Fitting a minibinder to the charged and hydrophobic surface of RelE

A surface that mixes aromatic and aliphatic side chains with lysines, an arginine and glutamates poses a chemical problem: a binder has to shield the nonpolar groups from water without leaving the charges buried and unpaired. The site considered here, on the bacterial addiction module toxin RelE, is such a surface.

The target sequence is: MYYFIIMRFTVEKLPQAEAEIKSLEESQQKLLSDEYTKIETQGIEFVRVKPIQKEIFEIKPNELRSLFKYKAGKIIVVGVVFVKKTQKTPKEIIKLAKKRLKEV

The starting binder, a helical miniprotein of 91 residues, is: SAAVAFYPVLAAALAVARGPEVDEDDKKTAEKVMKENMREYPKELRARIEFLLKNEDKLTPLQRRAARIMMRVLKEVEAEAASGGGPPENQ

Folding the sequences together gives this model.
């Protein structure tokens, strides 16, 4: 079996996103780490990804959300990590992701 | 670049291809993301999508559905370009 699309990406995190991850409960950190490992070892098609806008995408295990941007070299850059409290991602969090990821 | 634009298009198409857990607003957002990139790099993205479709036997079922979705949306973009050009502002 040959895959023409290799959807494995290196997961990078901005310092601010790393700090948000460290503020989570340990079980939440583990769940998120496992999701990122799936992206790196299996492929991003094996995680739930939601487009938010042209350059901003969302990964969601359980109530955890990571907002990220695709970057050249098969990299995704996580700019914001938060716990979802509503059905829709708040506009303020989307604006924060855009600001943080602007130069990526 | 056209190479970087393909990843967002494929990711959006995969999100739609996953089926019933995608609500209508999220589907609209995914299609908008696909169209925005397709308008920017139409020839390059068409070539990549056509290559996938010619090799469907080497794709997973999810990837096959995503490729078909991408081609459908690309044809919509091309039809819009042929009828008016530029972004629609009077619709």
């Amino acid at each position: 079996m040959y895959y023409f699309i290799i959807m494995r990406f290196t997961v990078e995190k901005l310092p601010q996103a790393e700090a948000e991850i460290k503020s989570l409960e340990e079980s939440q950190q583990k769940l998120l780490s496992d999701e990122y490992t799936k992206i790196e070892t299996q492929g991003i098609e094996f995680v739930r990804v939601k487009p938010i806008q042209k350059e901003i995408f969302e990964i969601k295990p359980n109530e955890l959300r990571s907002l990220f941007k695709y970057k050249a070299g098969k990299i995704i850059v996580v700019g914001v990590v938060f716990v979802k409290k509503t059905q829709k991602t708040p506009k303020e969090i989307i604006k924060l992701a855009k600001k943080r990821l602007k130069e990526v | 670049s056209a190479a970087v634009a393909f990843y967002p298009v494929l990711a959006a198409a995969l999100a739609v291809a996953r089926g019933p857990e995608v609500d209508e607003d999220d589907k609209k957002t995914a299609e908008k993301v696909m169209k925005e990139n397709m308008r920017e790099y139409p020839k390059e993205l068409r070539a990549r999508i056509e290559f996938l479709l010619k090799n469907e036997d080497k794709l997973t079922p999810l990837q096959r559905r995503a490729a078909r979705i991408m081609m459908r949306v690309l044809k919509e973009v091309e039809a819009e370009a042929a009828s008016g050009g530029g972004p629609p502002e009077n619709q």

Every effect described here rests on how a structure prediction rates the interface, so structures and outcomes alike are computed rather than measured.

At the start, binder helix 1 lies across the target's Phe9, Pro51, Phe57 and Tyr70. Helix 2 follows the target strand from Lys50 to Lys54, while helices 3 and 4 meet the target's N-terminal segment. Each design is made from the parent sequence, meaning the best so far, and is compared with it.

The first design combines K58D and T60M, and the predicted effect is negative. At the end of helix 3, binder Lys58 rests on target Phe4, whereas aspartate there hydrogen bonds to target Tyr3. In the following loop, the methionine exchanges threonine's contact with target Tyr3 for one with Tyr2. These new contacts apparently do not repay the loss of the old ones, though either mutation could be responsible. Neither is kept.

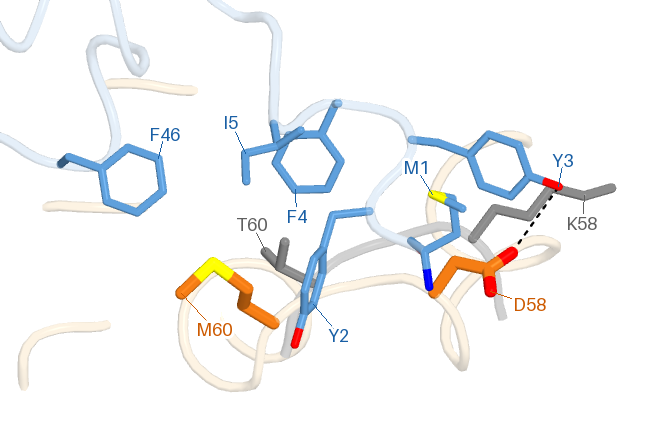
K58D and T60M beside target Tyr2, Tyr3 and Phe4, with old side chains in gray, new ones in orange and target residues in blue. The close-ups each come from a single predicted structure, whose polar contacts are dashed; the discussion ignores those that don't recur across predictions.

Pairing E21G with L62V has a neutral predicted effect, and the parent sequence stands. Glycine removes the salt bridge between the binder's loop residue Glu21 and target Arg48, while position 62 in helix 4 has no stable target contact with either side chain. The bridge may be worth little, as is common when water competes for both charges.

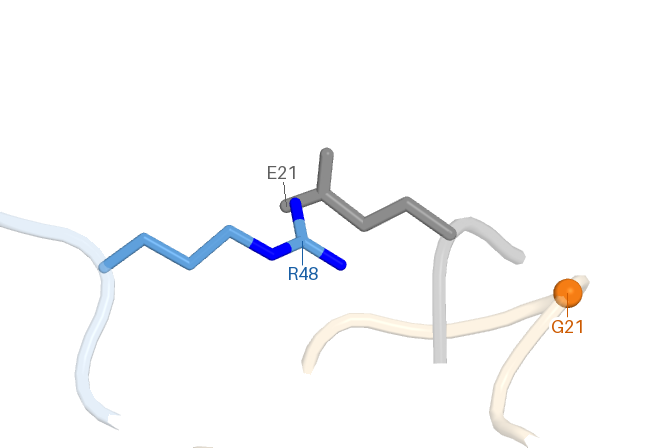
E21G shown with target Arg48.

For A15Y, in helix 1, the predicted effect is positive. Alanine reaches only target Pro51, but tyrosine spreads across Val49, Lys50 and Pro51. A broad ring can cover both a proline and the hydrocarbon stem of a lysine, which probably outweighs a lost contact between binder Thr29 and target Ile52. A15Y enters the parent sequence.

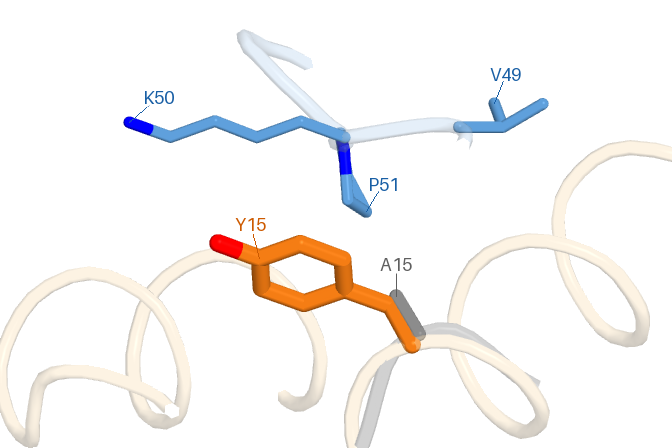
A15Y shown with target Val49, Lys50 and Pro51.

Y7E, nearer the start of the same helix, has a positive predicted effect. The binder's tyrosine lies against target Phe9, Tyr70 and Lys74. Glutamate still touches both rings and forms a salt bridge with the lysine, and binder Val4 gains contact with target Lys71. The likely benefit is a complementary charge added while packing is preserved. Y7E is carried forward with A15Y.

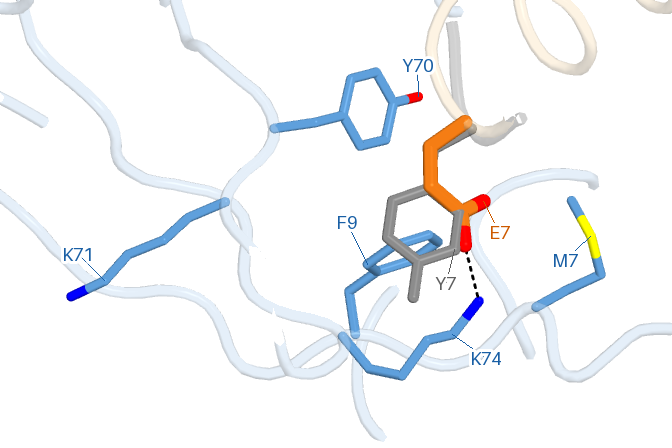
Y7E among target Phe9, Tyr70, Lys71 and Lys74.

The neighboring mutation P8L gives a negative predicted effect and is dropped. Leucine sits against target Phe57 and Tyr70 just as proline does, and binder Val4 loses its contact with target Lys71. The larger side chain finds no new partner, but the contacts offer little further explanation.

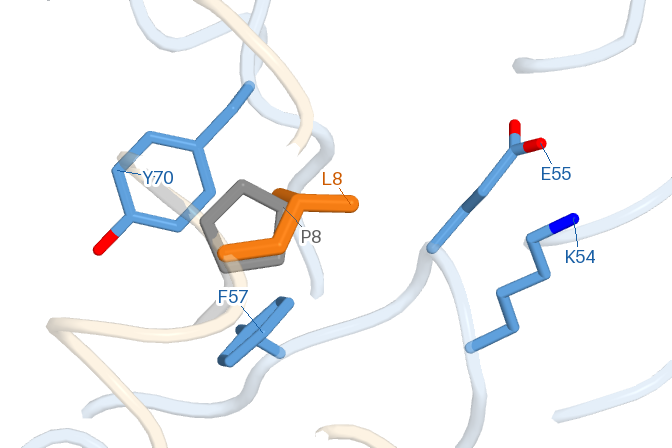
P8L beside target Lys54, Glu55, Phe57 and Tyr70.

With L10P, the predicted effect is strongly negative. Binder Leu10 leans on target Met7, whereas proline makes no lasting contact, and binder Val4 comes away from target Tyr70 and Lys71. Proline lacks the backbone NH that a helix uses for hydrogen bonding, so at this position it may distort helix 1 as well as remove a hydrophobic contact. Leucine stays.

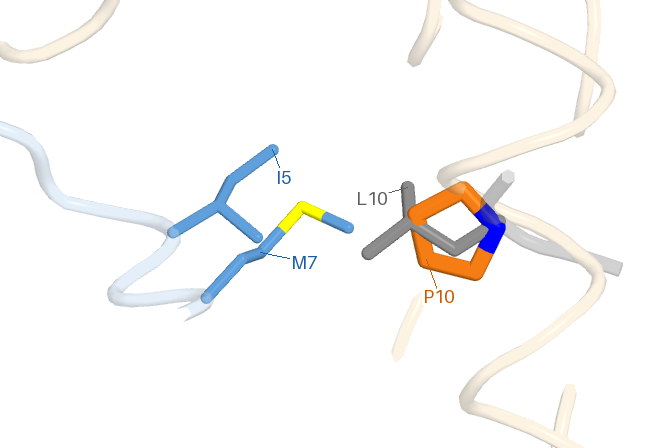
L10P shown with target Ile5 and Met7.

In helix 3, N55Y is predicted to be neutral and is not adopted. Asparagine and tyrosine both touch target Phe4, so offering that ring an aromatic neighbor seems to add little.

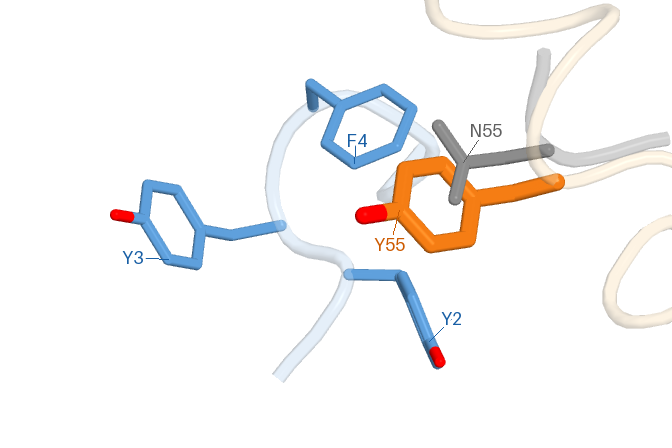
N55Y beside target Tyr2, Tyr3 and Phe4.

Making Y15I and E40I together has a strongly negative predicted effect. Binder Ile15 keeps target Val49 and Pro51 but misses Lys50, which also loses its salt bridge to binder Asp26. In helix 2, Ile40 gives up glutamate's salt bridge to target Lys54 and finds no replacement. Two target lysines thus lose their acidic partners, a plausible cost that cannot be assigned to either mutation alone. Both are discarded.

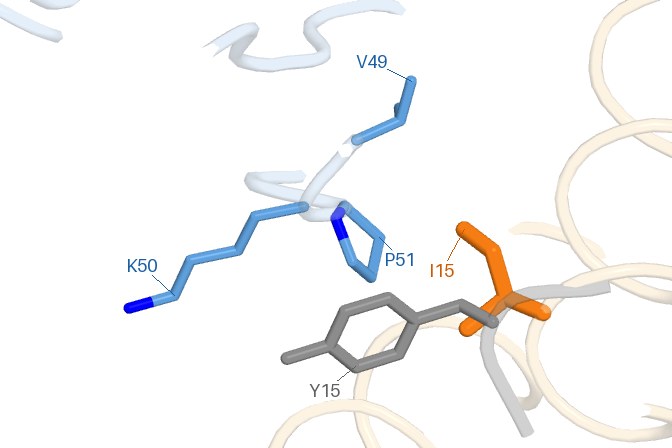
Y15I shown with target Val49, Lys50 and Pro51.

The predicted effect of E40R with L52H is negative, leaving the parent sequence as it is. Arginine puts a positive charge beside target Lys54, where glutamate supplies a salt bridge. In helix 3, histidine keeps leucine's contact with target Ile5 and adds Phe4, but binder Leu59 loses touch with that isoleucine. Charge repulsion is a reasonable suspect, although a polar histidine among hydrophobic groups could also contribute.

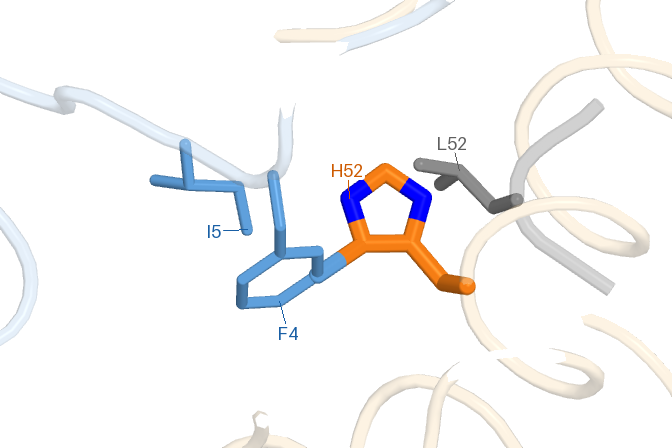
L52H beside target Phe4 and Ile5.

R18Q, in helix 1, comes out neutral in the prediction and is not retained. In the parent sequence, binder Arg18 lies against target Arg48 despite their like charges, while glutamine only grazes it. Relief from repulsion and loss of packing may roughly cancel.

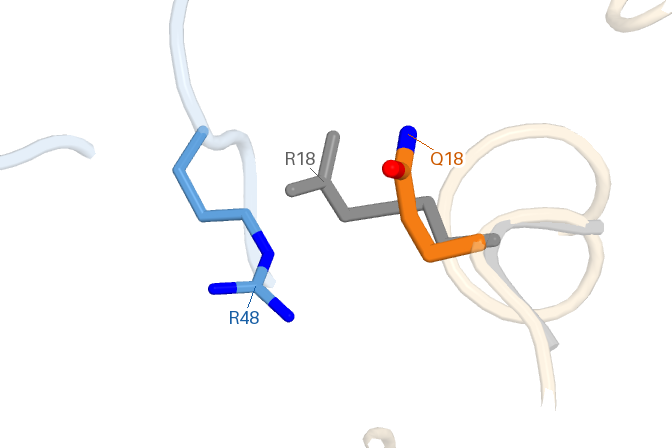
R18Q shown with target Arg48.

For L14F the predicted effect is neutral, so leucine remains. On helix 1, Leu14 makes only glancing contact with target Met7 and Glu45. Phenylalanine settles against both, but binder Leu59 parts from target Ile5. Fuller packing at one position need not improve the interface as a whole.

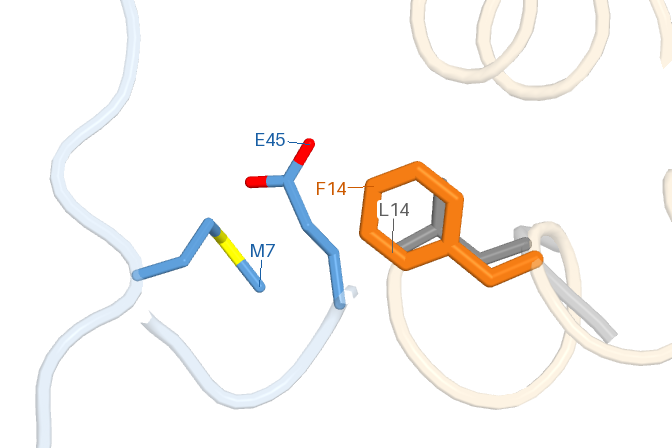
L14F beside target Met7 and Glu45.

A design carrying E7L and K58L has a strongly negative predicted effect and is set aside. Binder Leu7 touches target Phe9 and Tyr70 as glutamate does, but cannot form the salt bridge to Lys74, and binder Val4 loses target Tyr70. Binder Leu58 preserves lysine's contact with target Phe4. Given the result for Y7E, the missing bridge is the likelier cause, though this pair does not isolate it.

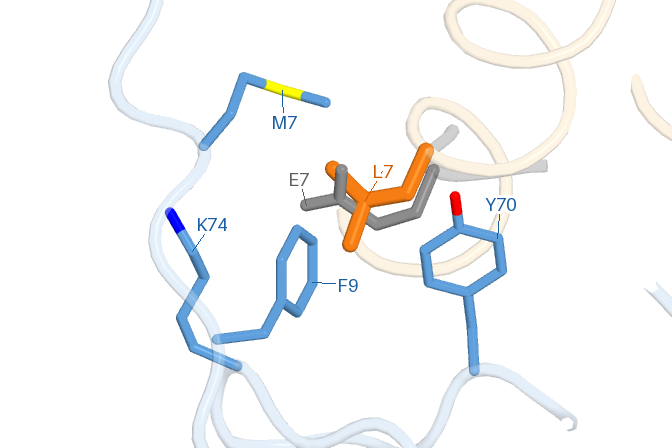
E7L among target Met7, Phe9, Tyr70 and Lys74.

When A12M and R18Y are introduced into helix 1, the predicted effect is strongly negative. Alanine only brushes target Pro51 and Phe57, whereas methionine presses on both and on Val49. The tyrosine keeps arginine's contact with target Arg48 and hydrogen bonds to the backbone of target Glu45. However, binder Val4 and Glu7 lose target Tyr70, and binder Ala11 loses target Phe57. The added bulk may lift the helix from its aromatic seat, and neither mutation is kept.

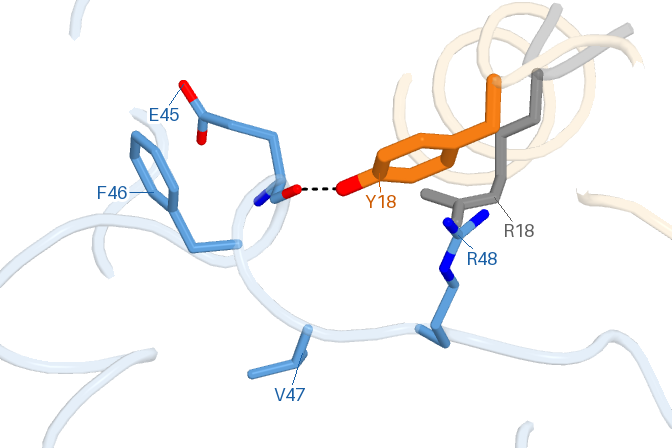
R18Y beside target Glu45, Phe46, Val47 and Arg48.

P8I produces a strongly negative predicted effect. Isoleucine retains proline's contacts with target Phe57 and Tyr70, yet binder Val4, Glu7 and Gln63 lose target Lys71, Tyr70 and Ile5, respectively. A side chain that branches next to the backbone may fit poorly here and shift the binder. The parent sequence is unchanged.

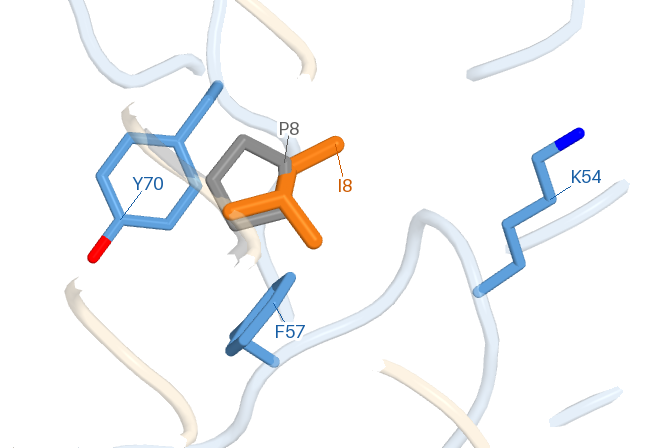
P8I shown with target Lys54, Phe57 and Tyr70.

In helix 2, D26E and A30L together have a strongly negative predicted effect and are rejected. Binder Asp26 forms a salt bridge with target Lys50, but the longer glutamate pairs with target Arg48 instead. Binder Leu30 touches target Pro51 as alanine does, while binder Tyr15 loses target Lys50 and helix 1 sheds contacts with target Phe57 and Tyr70. Either enlargement could be displacing the binder, even though the charge is conserved.

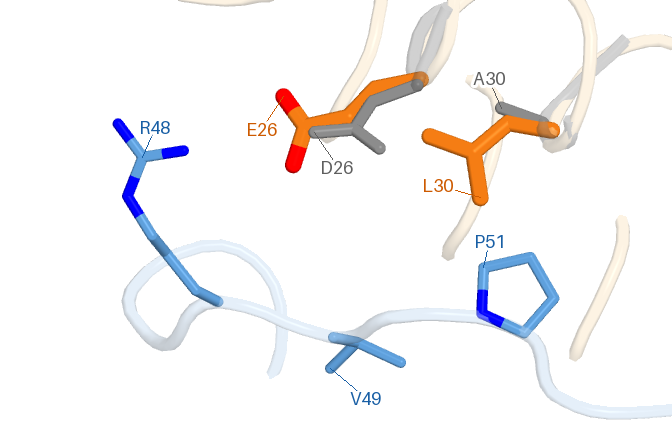
D26E and A30L near target Arg48, Val49 and Pro51, with the old binder overlaid on the new pose.

Combining P8R with Y15F gives a strongly positive predicted effect. Binder Arg8 keeps proline's contact with target Phe57, gives up Tyr70 and forms a salt bridge with target Glu55. Binder Phe15 still covers target Lys50 and Pro51, though no longer Val49, and binder Asn37 gains a hydrogen bond to the backbone of target Lys54. Arginine offers a flexible stem and a charged tip, which may explain the contrast with leucine and isoleucine, but neither mutation is tested alone. Both join the parent sequence.

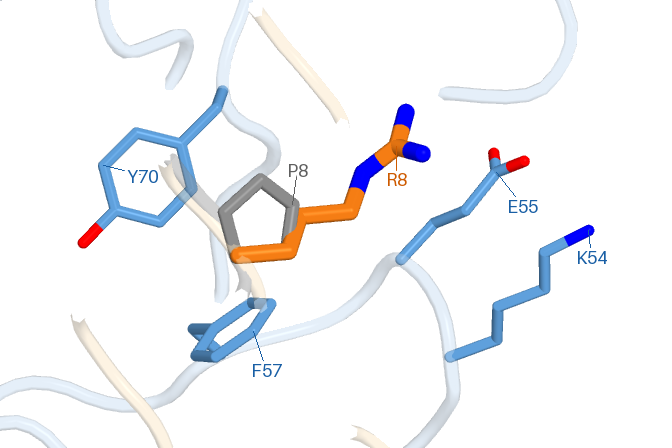
P8R among target Lys54, Glu55, Phe57 and Tyr70.

The predicted effect of N55E is neutral, and it is left out. Binder Asn55 has no consistent target contact in this parent sequence, while glutamate reaches target Met1. A contact with a probably mobile chain end seems to count for little.

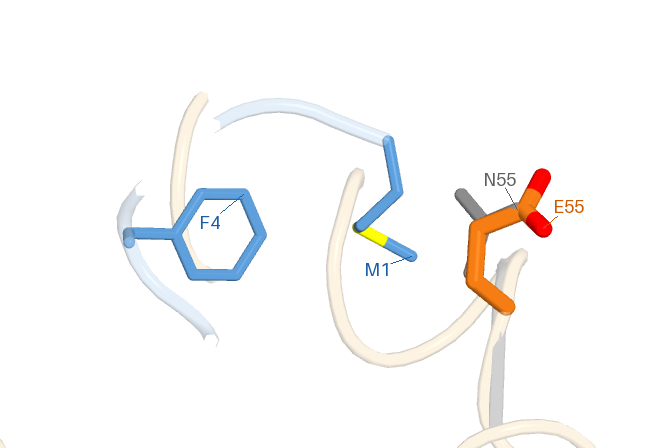
N55E beside target Met1 and Phe4.

The best design overall carries Y7E, P8R and A15F relative to the start. Their combined predicted effect is strongly positive, and the interface is modelled with confidence.

Its sequence is: SAAVAFERVLAAALFVARGPEVDEDDKKTAEKVMKENMREYPKELRARIEFLLKNEDKLTPLQRRAARIMMRVLKEVEAEAASGGGPPENQ

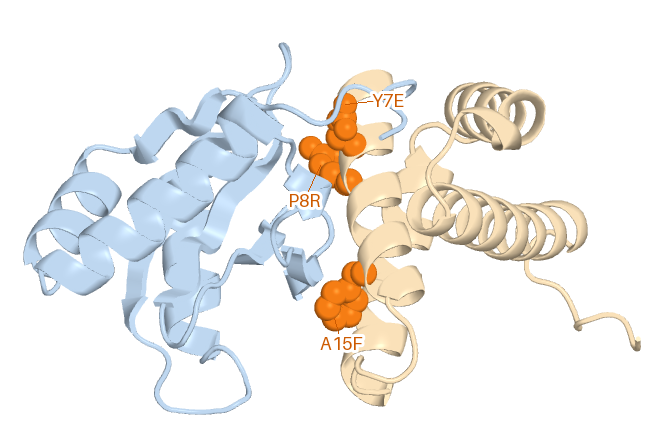
The whole final complex, with the target in pale blue, the binder in pale orange and the side chains that differ from the start as orange spheres.

The predictions favor a binder whose first helix combines packing with charge pairing. Glutamate at position 7 lies against target Phe9 and Tyr70 while reaching Lys74, and an aromatic ring at position 15 covers target Lys50 and Pro51. Arginine at position 8, favored at least alongside binder Phe15, spans target Phe57 and Glu55. Around these, the better designs keep binder Val4, Leu10 and the small Ala11 and Ala12, which appear to let the helix sit close to the target.

On helix 2, the predictions favor keeping Asp26 opposite target Lys50 and Glu40 opposite target Lys54, although that evidence comes from paired mutations. Binder Leu52, Lys58 and Leu59 supply hydrocarbon contacts to target Phe4 and Ile5, and the substitutions tried at binder positions 14, 21, 55 and 62 make little difference. The choices to avoid are proline at position 10 and branched hydrophobic residues at position 8. With less certainty, the predictions also discourage removing the acidic partners of the target's lysines, or adding bulk at binder positions 12 and 30, where a larger side chain may cost helix 1 its contacts with target Phe57 and Tyr70.